Interviewer: The target is an HxlR family transcriptional regulator from Streptomyces: MKGERFARMHCSVARAAAVVADQWTVVILRDLFLGLNRYEDLRADLAIATNVLADRLDHLVAERVVERVAYQERPVRYEYALTDAGRDLYGVVLTLLTWGDRHRAVAGPPLVPVHETCGHAAEARVTCSHCGGELRPEDVRHTPGPGGRTEPGTALVHTVLDRAGQFGRLHGEGQLGQP

The starting minibinder is: GDEDDEEADRLLDAIVPPDASVEDLFARAKKLASLAKSPEARRSARFSLGQFRLRWRALKEQGGSPEDLNGIAREAYDRNRVRFKYYRKKAREQ

This is the structural model for those sequences.
């Protein structure tokens, strides 16, 4: 199941995983965010087998995460440019970096992102788009959304959402509605 | 519009002096990028220019030579010139 099953699952995490959840794909994205965006630069940096790199880049193009754009005319040469959807994956890459620095860096961080606006070394944090507060798992509950289904891959998800009998309950209000 | 296409053509046709400053080179690249008709093309170009600025700054902090610093800015201009022409051609083909 070469990611097709995940792409069709009624789960946004699974659909995103079908695009990005491969060790080579994640480090290719890291390199693109670092400005290493030509085939030969990616191959040299990653020491990745040519067929693997080609397959991963073709996948990212097919998924519209990147596109090929000309950077030279004579002869014509192409590089890989992040699309809007590709640029939206920066938070994923940066969060993985922060996690790796905390839990897997035996000799300290190999790469330190510096926020140009404030000049300080940065860590990724996930915050609420409404109030700016940090999102932690103990402070987040889940409700059914219109794309939800009870099928393989999400067969039991409904058992951990707010129950169907809680009509009128709005996300984030904390109030239980009555039918 | 026609005015943006005419301005872009003037920028594309302009001779860039051999002694153009880093600031002039980035300004030319930025202006050209702003004239792309597609919002996505503008964002893509802005991202690319941002990467060149970060590379430029990193080299400056390492004590890079004025020639090498200018070279980064010239590369930024040259690549964004080609990128602009590519996106404009693509947009005209629909």
């Amino acid at each position: 199941m070469k990611g097709e099953r995940f792409a069709r699952m009624h789960c946004s995490v699974a659909r995103a995983a079908a695009v990005v959840a491969d060790q080579w794909t994640v480090v290719i994205l890291r390199d693109l965010f670092l400005g290493l965006n030509r085939y030969e630069d990616l191959r040299a940096d990653l020491a990745i087998a040519t067929n693997v790199l080609a397959d991963r880049l073709d996948h990212l193009v097919a998924e519209r995460v990147v596109e090929r754009v000309a950077y030279q005319e004579r002869p014509v040469r192409y590089e890989y440019a992040l699309t809007d959807a590709g640029r939206d994956l920066y938070g994923v890459v940066l969060t993985l970096l922060t996690w790796g620095d905390r839990h897997r860096a035996v000799a300290g961080p190999p790469l330190v992102p510096v926020h140009e606006t404030c000049g300080h070394a940065a860590e990724a944090r996930v915050t609420c788009s409404h109030c700016g507060g940090e999102l932690r798992p103990e402070d987040v509950r889940h409700t059914p959304g219109p794309g939800g289904r009870t099928e393989p891959g999400t067969a039991l998800v409904h058992t951990v959402l707010d129950r169907a009998g809680q009509f009128g309950r709005l996300h984030g209000e904390g109030q239980l509605g009555q039918p | 519009g026609d005015e943006d296409d005419e301005e872009a053509d003037r920028l594309l046709d302009a001779i860039v002096p051999p002694d153009a400053s880093v600031e002039d080179l980035f300004a030319r690249a930025k202006k050209l990028a702003s004239l792309a008709k597609s919002p996505e093309a503008r964002r893509s170009a802005r991202f690319s220019l941002g990467q060149f600025r970060l590379r430029w700054r990193a080299l400056k902090e390492q004590g890079g030579s004025p020639e090498d610093l200018n070279g980064i800015a010239r590369e930024a201009y040259d690549r964004n010139r080609v990128r602009f022409k590519y996106y404009r051609k693509k947009a005209r083909e629909q």

Designer: Every structure and change in binding here is predicted, not measured.

Interviewer: Suppose the first trial swaps Phe47Ser + Leu54Phe + Arg83Lys into the binder. Is that an upgrade?

Designer: No, a large predicted downgrade. In the parent, meaning the best design so far, Phe47 rests against the target's Phe33, Leu82 and Arg87. Serine probably leaves that largely nonpolar patch uncovered, but the variant has no reliable docking, and the other mutations may contribute.

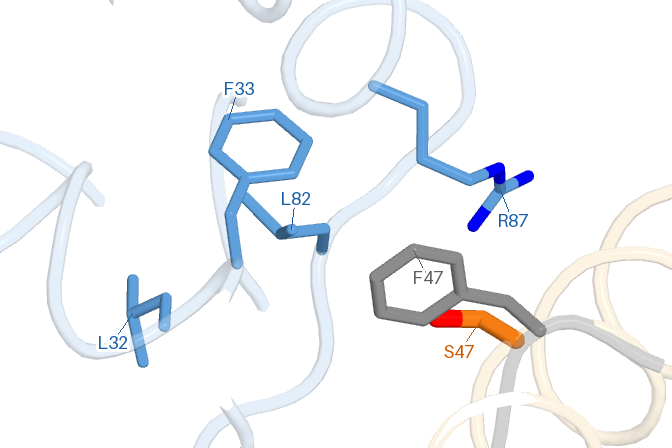
Phe47Ser overlaid on the parent's pose, with the old side chain gray, the new one orange, and target Phe33, Leu82 and Arg87 blue. These views use one predicted model apiece and draw its polar contacts as dashes; the text counts only contacts that most of the models share.

Interviewer: Imagine a version differing only by Phe47Lys + Arg79Lys + Arg83Asn + Tyr86Phe. How does its affinity compare?

Designer: Predicted affinity is far lower, with no convincing bound arrangement. Lys47 would bring positive charge near the target's Arg87, Asn83 cannot keep the salt bridge to target Glu79, and Phe86 lacks the hydroxyl that likely bonds to the backbone of target Arg68.

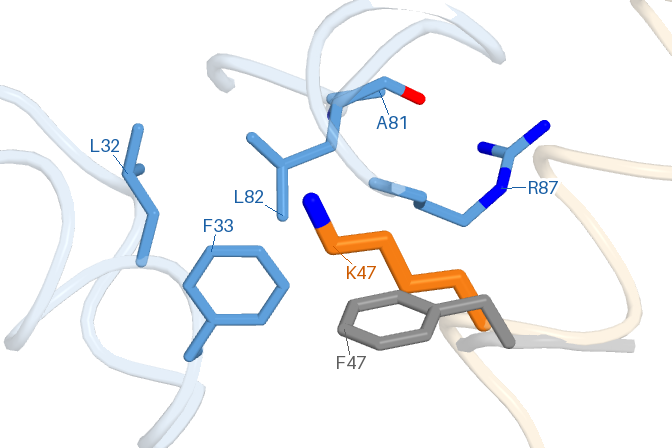
Phe47Lys overlaid on the parent's pose, beside target Phe33, Leu82 and Arg87.

Interviewer: Can you tell me whether Phe47His + Glu75Leu + Lys85Arg improves or worsens binding?

Designer: It worsens predicted binding sharply. Binder Glu75 has no steady contact to lose, and arginine could preserve Lys85's pairing with target Glu73. Suspicion therefore falls on the smaller, more polar histidine, though no dependable complex emerges to confirm it.

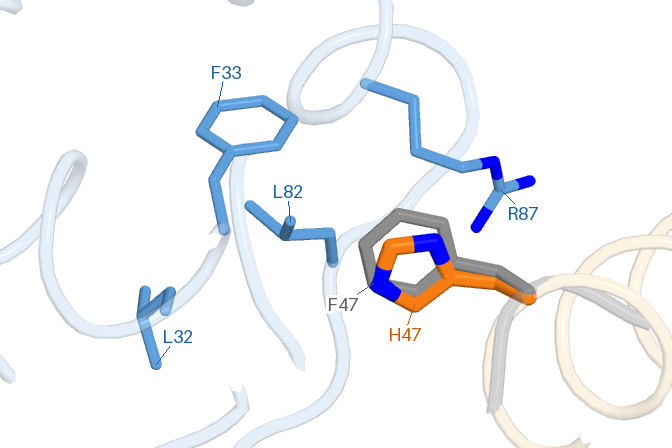
Phe47His overlaid on the parent's pose, among target Leu32, Phe33, Leu82 and Arg87.

Interviewer: Would swapping in Arg79Leu + Tyr87Leu be an upgrade?

Designer: No, a steep computed downgrade. On the parent's fourth helix, Arg79 lies against target Tyr71 and pairs with target Glu79, while Tyr87 touches target Val69 and hydrogen-bonds to target Glu67. Leucines can make neither polar interaction, which may be why the placement becomes uncertain.

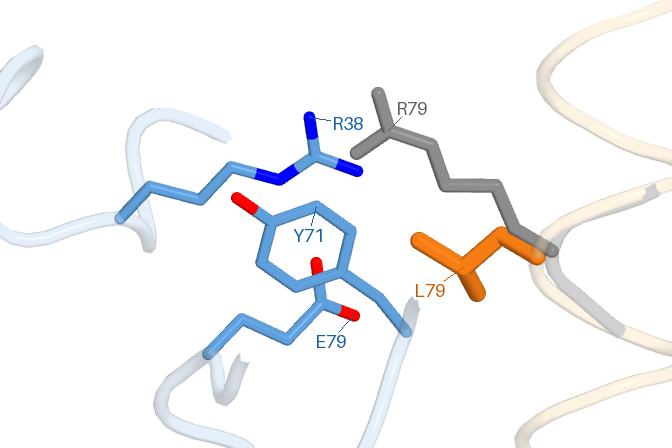
Arg79Leu with target Arg38, Tyr71 and Glu79.

Interviewer: How would affinity compare with Glu40Tyr + Arg79Ile + Arg83Phe + Tyr87Asn?

Designer: It is predicted to be much lower. The parent's Glu40 hydrogen-bonds to the backbone of target Asp84, and both arginines pair with target Glu79. The variant finds no clear fit, plausibly because those charges disappear along with the binder's Tyr87 ring.

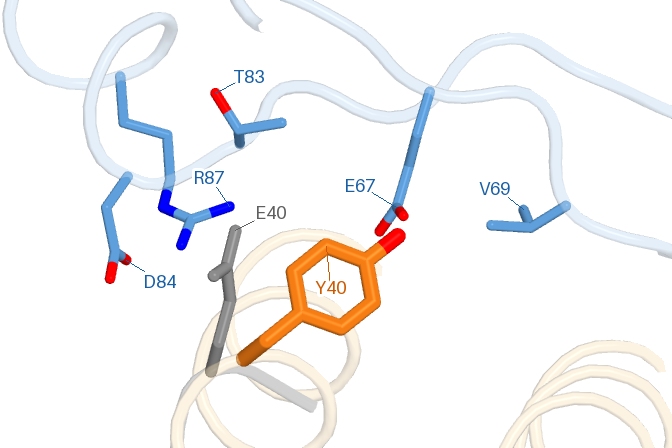
Glu40Tyr overlaid on the parent's pose, near target Glu67, Asp84 and Arg87.

Interviewer: Does Glu40Ser + Leu54Val + Arg83Ala improve or worsen binding?

Designer: It greatly worsens modelled binding. All three side chains shrink, so they may no longer reach the target's Asp84, Glu116 and Glu79, respectively. Without a trustworthy bound structure, that remains an inference.

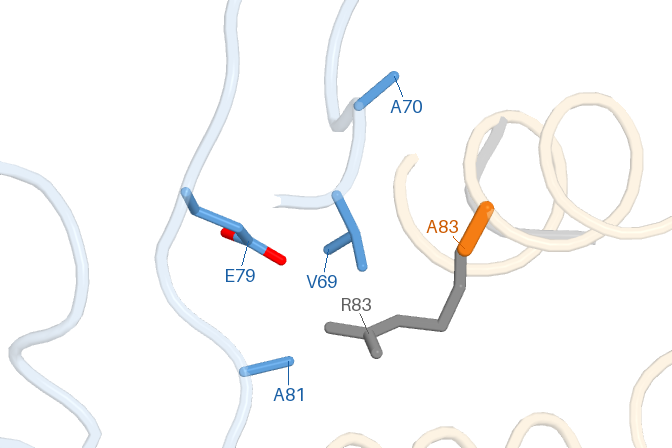
Arg83Ala overlaid on the parent's pose, near target Val69, Glu79 and Ala81.

Interviewer: Suppose someone swaps in Lys31Ala + Lys90Arg. An upgrade?

Designer: Yes, a predicted upgrade, and it becomes the parent. Arg90 keeps lysine's salt bridge to target Glu67, perhaps with better geometry from its broad charged group. Binder position 31 makes no steady contact either way, though alanine may stabilize its helix. The binder's Gln51 also gains a hydrogen bond to the backbone of target Leu32. Neither mutation can take sole credit.

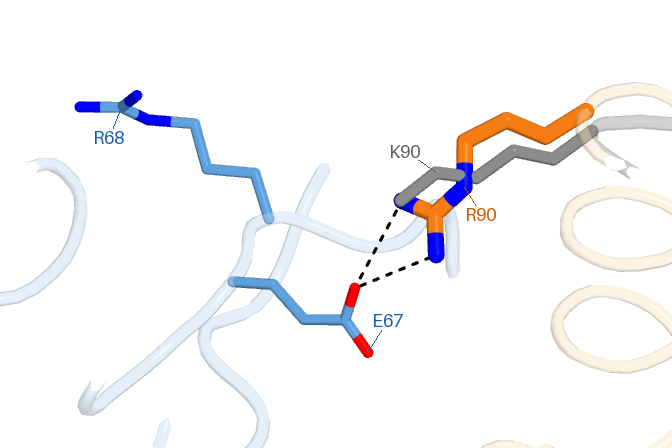
Lys90Arg with target Glu67 and Arg68.

Interviewer: Imagine that parent with Lys30Glu + Asn70Ser + Val82Ala + Arg90Lys. How does affinity compare?

Designer: Computed affinity is far lower. Binder Val82 spans the target's Ala70 through Glu73, whereas alanine reaches only Tyr71. The binder's Arg79, Tyr86 and Tyr87 each lose a packing contact too, suggesting the helix sits less snugly. Lys90 retains the salt bridge, and binder positions 30 and 70 make no lasting contact.

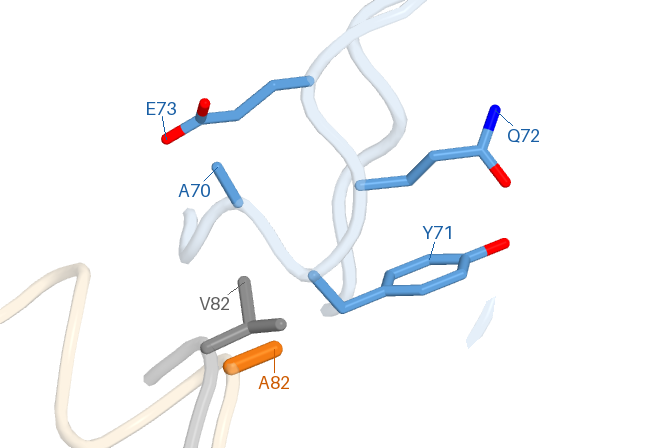
Val82Ala with target Ala70, Tyr71, Gln72 and Glu73.

Interviewer: Does Phe47Tyr + Gln51His + Leu54Lys + Val82Phe help or hurt binding?

Designer: It hurts badly in the prediction, leaving the docking unresolved. The parent's Gln51 hydrogen-bonds to the target backbone at Leu32 and Phe33, which histidine may not reproduce. The bulkier residues at binder positions 47 and 82 could also crowd the interface.

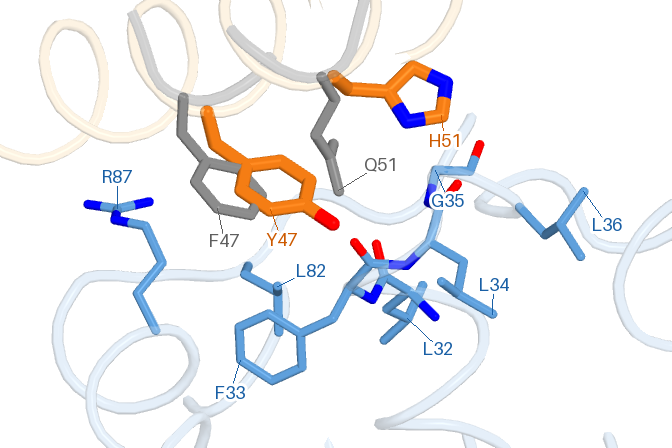
Phe47Tyr + Gln51His overlaid on the parent's pose, near target Leu32, Phe33, Gly35 and Leu82.

Interviewer: Would Phe47Ser + Gln51Arg + Arg57Thr + Tyr87Phe be an upgrade?

Designer: No, a major predicted downgrade. The binder gives up Phe47's ring, Gln51's amide, the Arg57 charge that pairs with target Glu116, and the Tyr87 hydroxyl facing target Glu67. No credible complex remains to show which loss matters most.

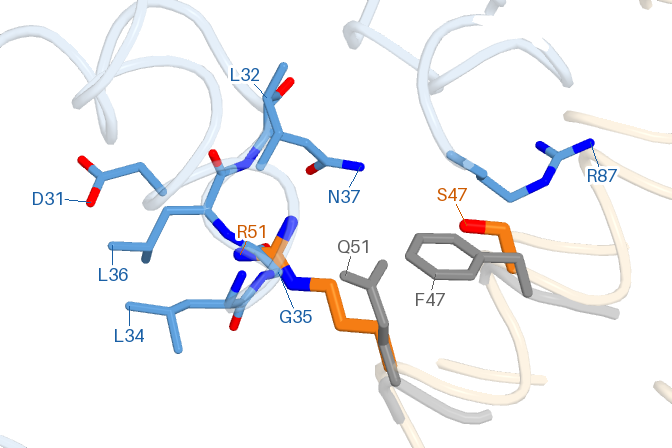
Gln51Arg + Phe47Ser overlaid on the parent's pose, near target Leu32, Gly35 and Arg87.

Interviewer: Picture the parent with Ala27Ser + Pro39Gly + Ala45Met + Val82Ile. Where does its affinity stand?

Designer: Higher, by prediction, so this becomes the parent. Only position 82 steadily touches the target: isoleucine keeps Ala70, Tyr71 and Glu73 there but drops Gln72. Its extra carbon may fill the space better, or the other mutations may adjust the binder's fold. The contacts alone don't explain the gain.

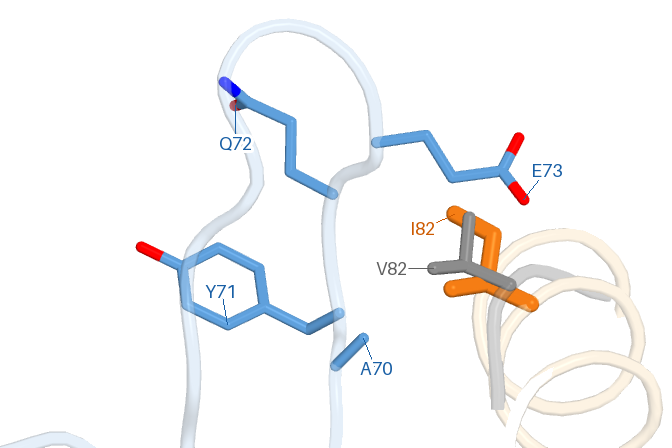
Val82Ile with target Ala70, Tyr71, Gln72 and Glu73.

Interviewer: Can you tell me whether Phe47Leu + Lys85Arg improves or worsens binding?

Designer: It worsens predicted binding. Arg85 preserves the salt bridge to target Glu73, but Leu47 loses the target's Phe33 and Leu82, keeping only Arg87. New packing by binder Arg43 and Gln51 apparently doesn't compensate. This suggests position 47 needs the ring's reach as well as nonpolar character.

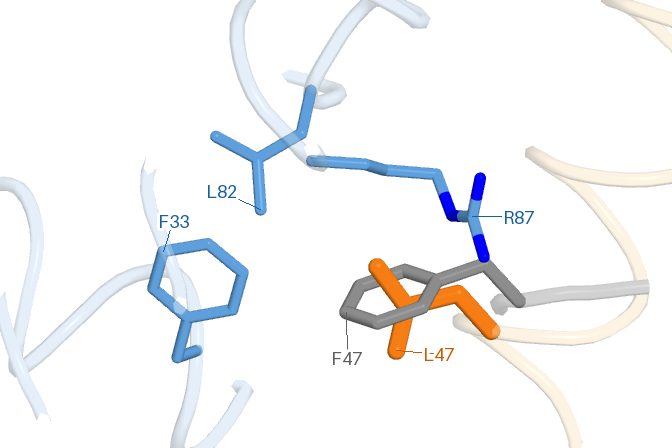
Phe47Leu with target Phe33, Leu82 and Arg87.

Interviewer: Suppose the trial is Gly39Pro + Glu40Ser + Ser44Thr + Arg83Tyr. Is that an upgrade?

Designer: No, a modelled downgrade. Thr44 gains a hydrogen bond to target Arg87, but Ser40 loses the backbone bond to target Asp84. Tyr83 packs more widely, yet trades the salt bridge to target Glu79 for a hydrogen bond, while binder Arg79 and Ile82 lose packing. Pro39 makes no steady contact. The losses seem to outweigh the gains.

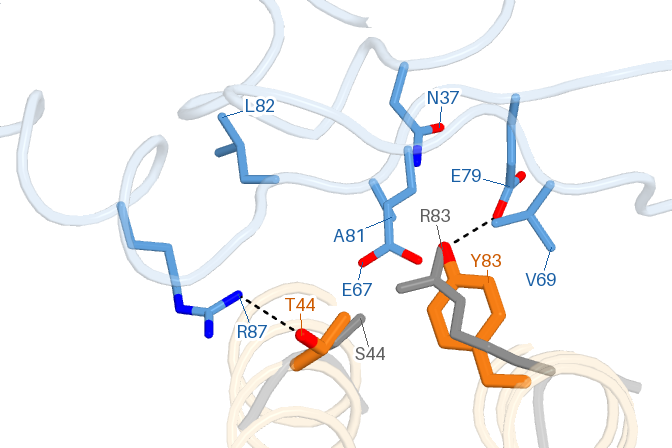
Arg83Tyr + Ser44Thr with target Val69, Glu79, Ala81 and Arg87.

Interviewer: How does a version differing only by Ser44Glu + Arg90Lys compare?

Designer: Its expected affinity is lower. Glu44 settles against target Ala81, which serine only grazes, and Lys90 still pairs with target Glu67. Binder Glu75 gains a salt bridge to target Arg38. However, binder Tyr86 bonds to target Glu67 instead of the Arg68 backbone and leaves target Ala70 and Tyr78, a rearrangement that may be costly.

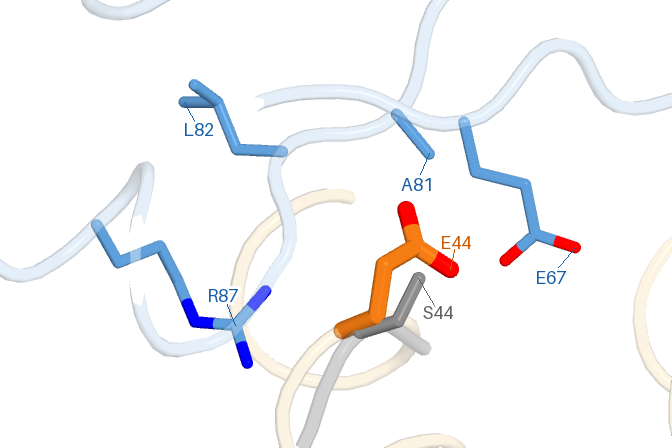
Ser44Glu with target Glu67, Ala81, Leu82 and Arg87.

Interviewer: Does Glu40Gln + Ser44Ala + Lys85Gln + Tyr87Thr improve or worsen binding?

Designer: It worsens computed binding severely, with no settled placement. Gln85 lacks the charge that pairs with target Glu73, and Thr87 is probably too short to replace tyrosine against target Glu67 and Val69. The mutations at 40 and 44 may add to that.

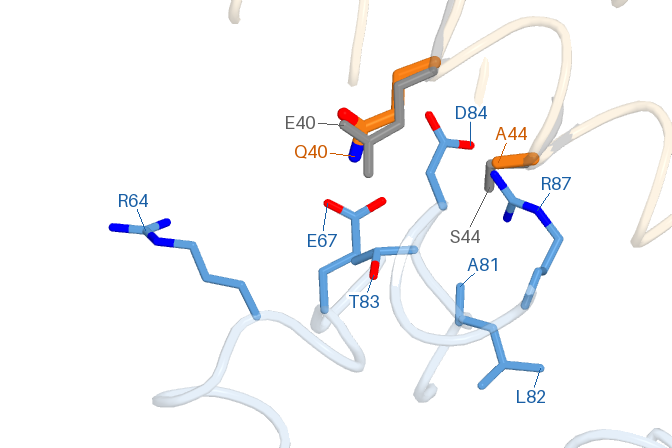
Glu40Gln + Ser44Ala with target Ala81, Asp84 and Arg87.

Interviewer: Would swapping in Ser44Gln + Ile82Val be an upgrade?

Designer: No, a predicted downgrade. Gln44 makes fuller contact with target Ala81, and Val82 regains target Gln72, so the contacts don't explain it. A preference for a small residue at 44, or isoleucine at 82, would fit.

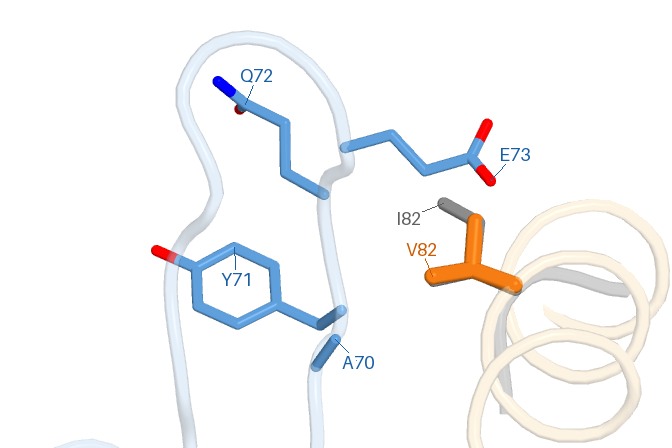
Ile82Val with target Ala70, Tyr71, Gln72 and Glu73.

Interviewer: Imagine the parent with Ile15Thr + Ser48Arg + Lys60Asp. How does affinity compare?

Designer: Predicted affinity is higher, and these mutations carry forward. Ser48, on the binder's third helix, has no steady partner, whereas the longer arginine hydrogen-bonds to the backbone of Gly35 in a target loop. That is a plausible cause, though Thr15 and Asp60 could help without touching the target.

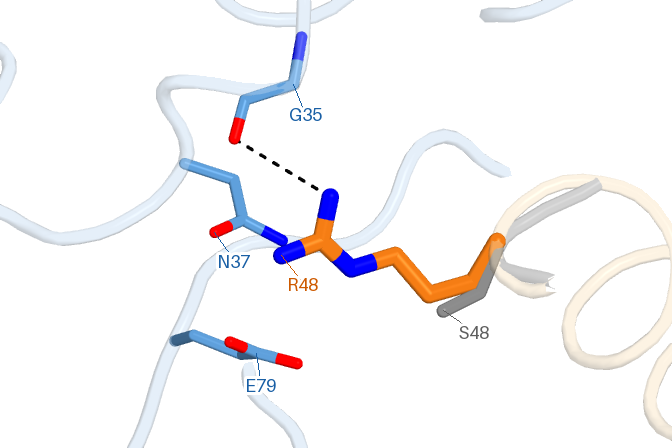
Ser48Arg with target Gly35, Asn37 and Glu79.

Interviewer: Does Phe47Asp + Arg79Lys + Tyr86Ile + Tyr87Ile improve or worsen binding?

Designer: It worsens predicted binding drastically, and no reliable docking emerges. Aspartate would put charge against the target's nonpolar Phe33 and Leu82. The isoleucines also remove the tyrosine rings and hydroxyls that engage the target strand from Glu67 to Ala70.

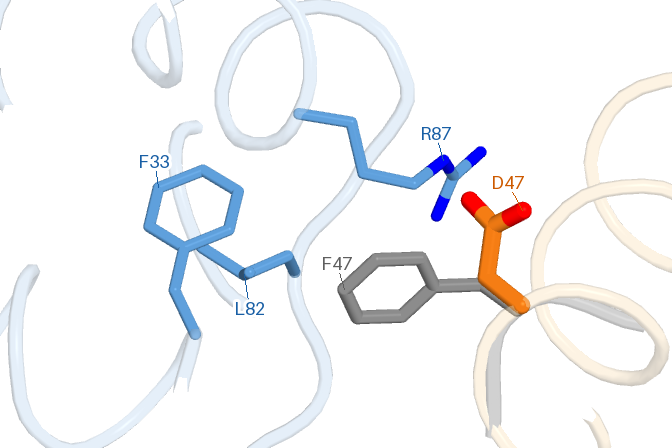
Phe47Asp overlaid on the parent's pose, beside target Phe33, Leu82 and Arg87.

Interviewer: Which design is best overall?

Designer: The one carrying Ile15Thr + Ala27Ser + Lys31Ala + Pro39Gly + Ala45Met + Ser48Arg + Lys60Asp + Val82Ile + Lys90Arg. It is predicted to bind far better than the start, with a confidently modelled interface.

Its sequence is: GDEDDEEADRLLDATVPPDASVEDLFSRAKALASLAKSGEARRSMRFRLGQFRLRWRALDEQGGSPEDLNGIAREAYDRNRIRFKYYRKRAREQ

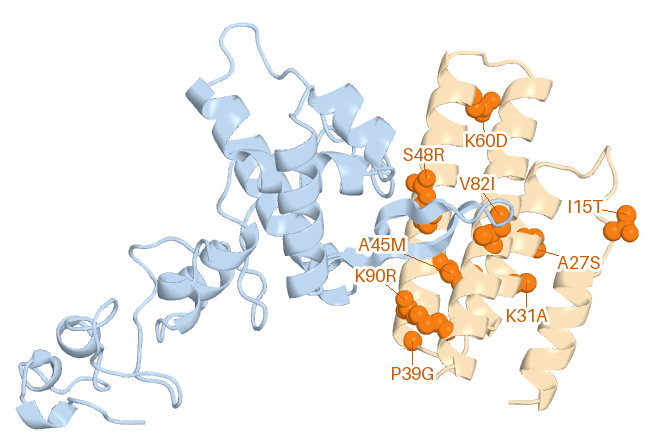
The final complex, with the target pale blue, the binder pale orange and the side chains that differ from the start as orange spheres.

Interviewer: What does this target want from a binder?

Designer: The predictions favor an interface carried by two helices. On the binder's third helix, they favor phenylalanine at 47 against target Phe33 and Leu82, with hydrogen-bond donors Arg48 and Gln51 reaching the nearby target backbone. Binder Glu40 and Arg43 engage target Asp84, while Leu54 and Arg57 meet target Glu116.

On the fourth helix, they favor a branched nonpolar residue such as isoleucine at 82, Arg79 against target Tyr71, and tyrosines at 86 and 87 that both pack and hydrogen-bond. Positive side chains at 83, 85 and 90 match the target's Glu79, Glu73 and Glu67, with arginine possibly preferable at 90.

They disfavor replacing the binder's Phe47 or those tyrosines, shrinking 82, enlarging 44, or removing those positive charges. Since every trial combines mutations, each preference is an inference.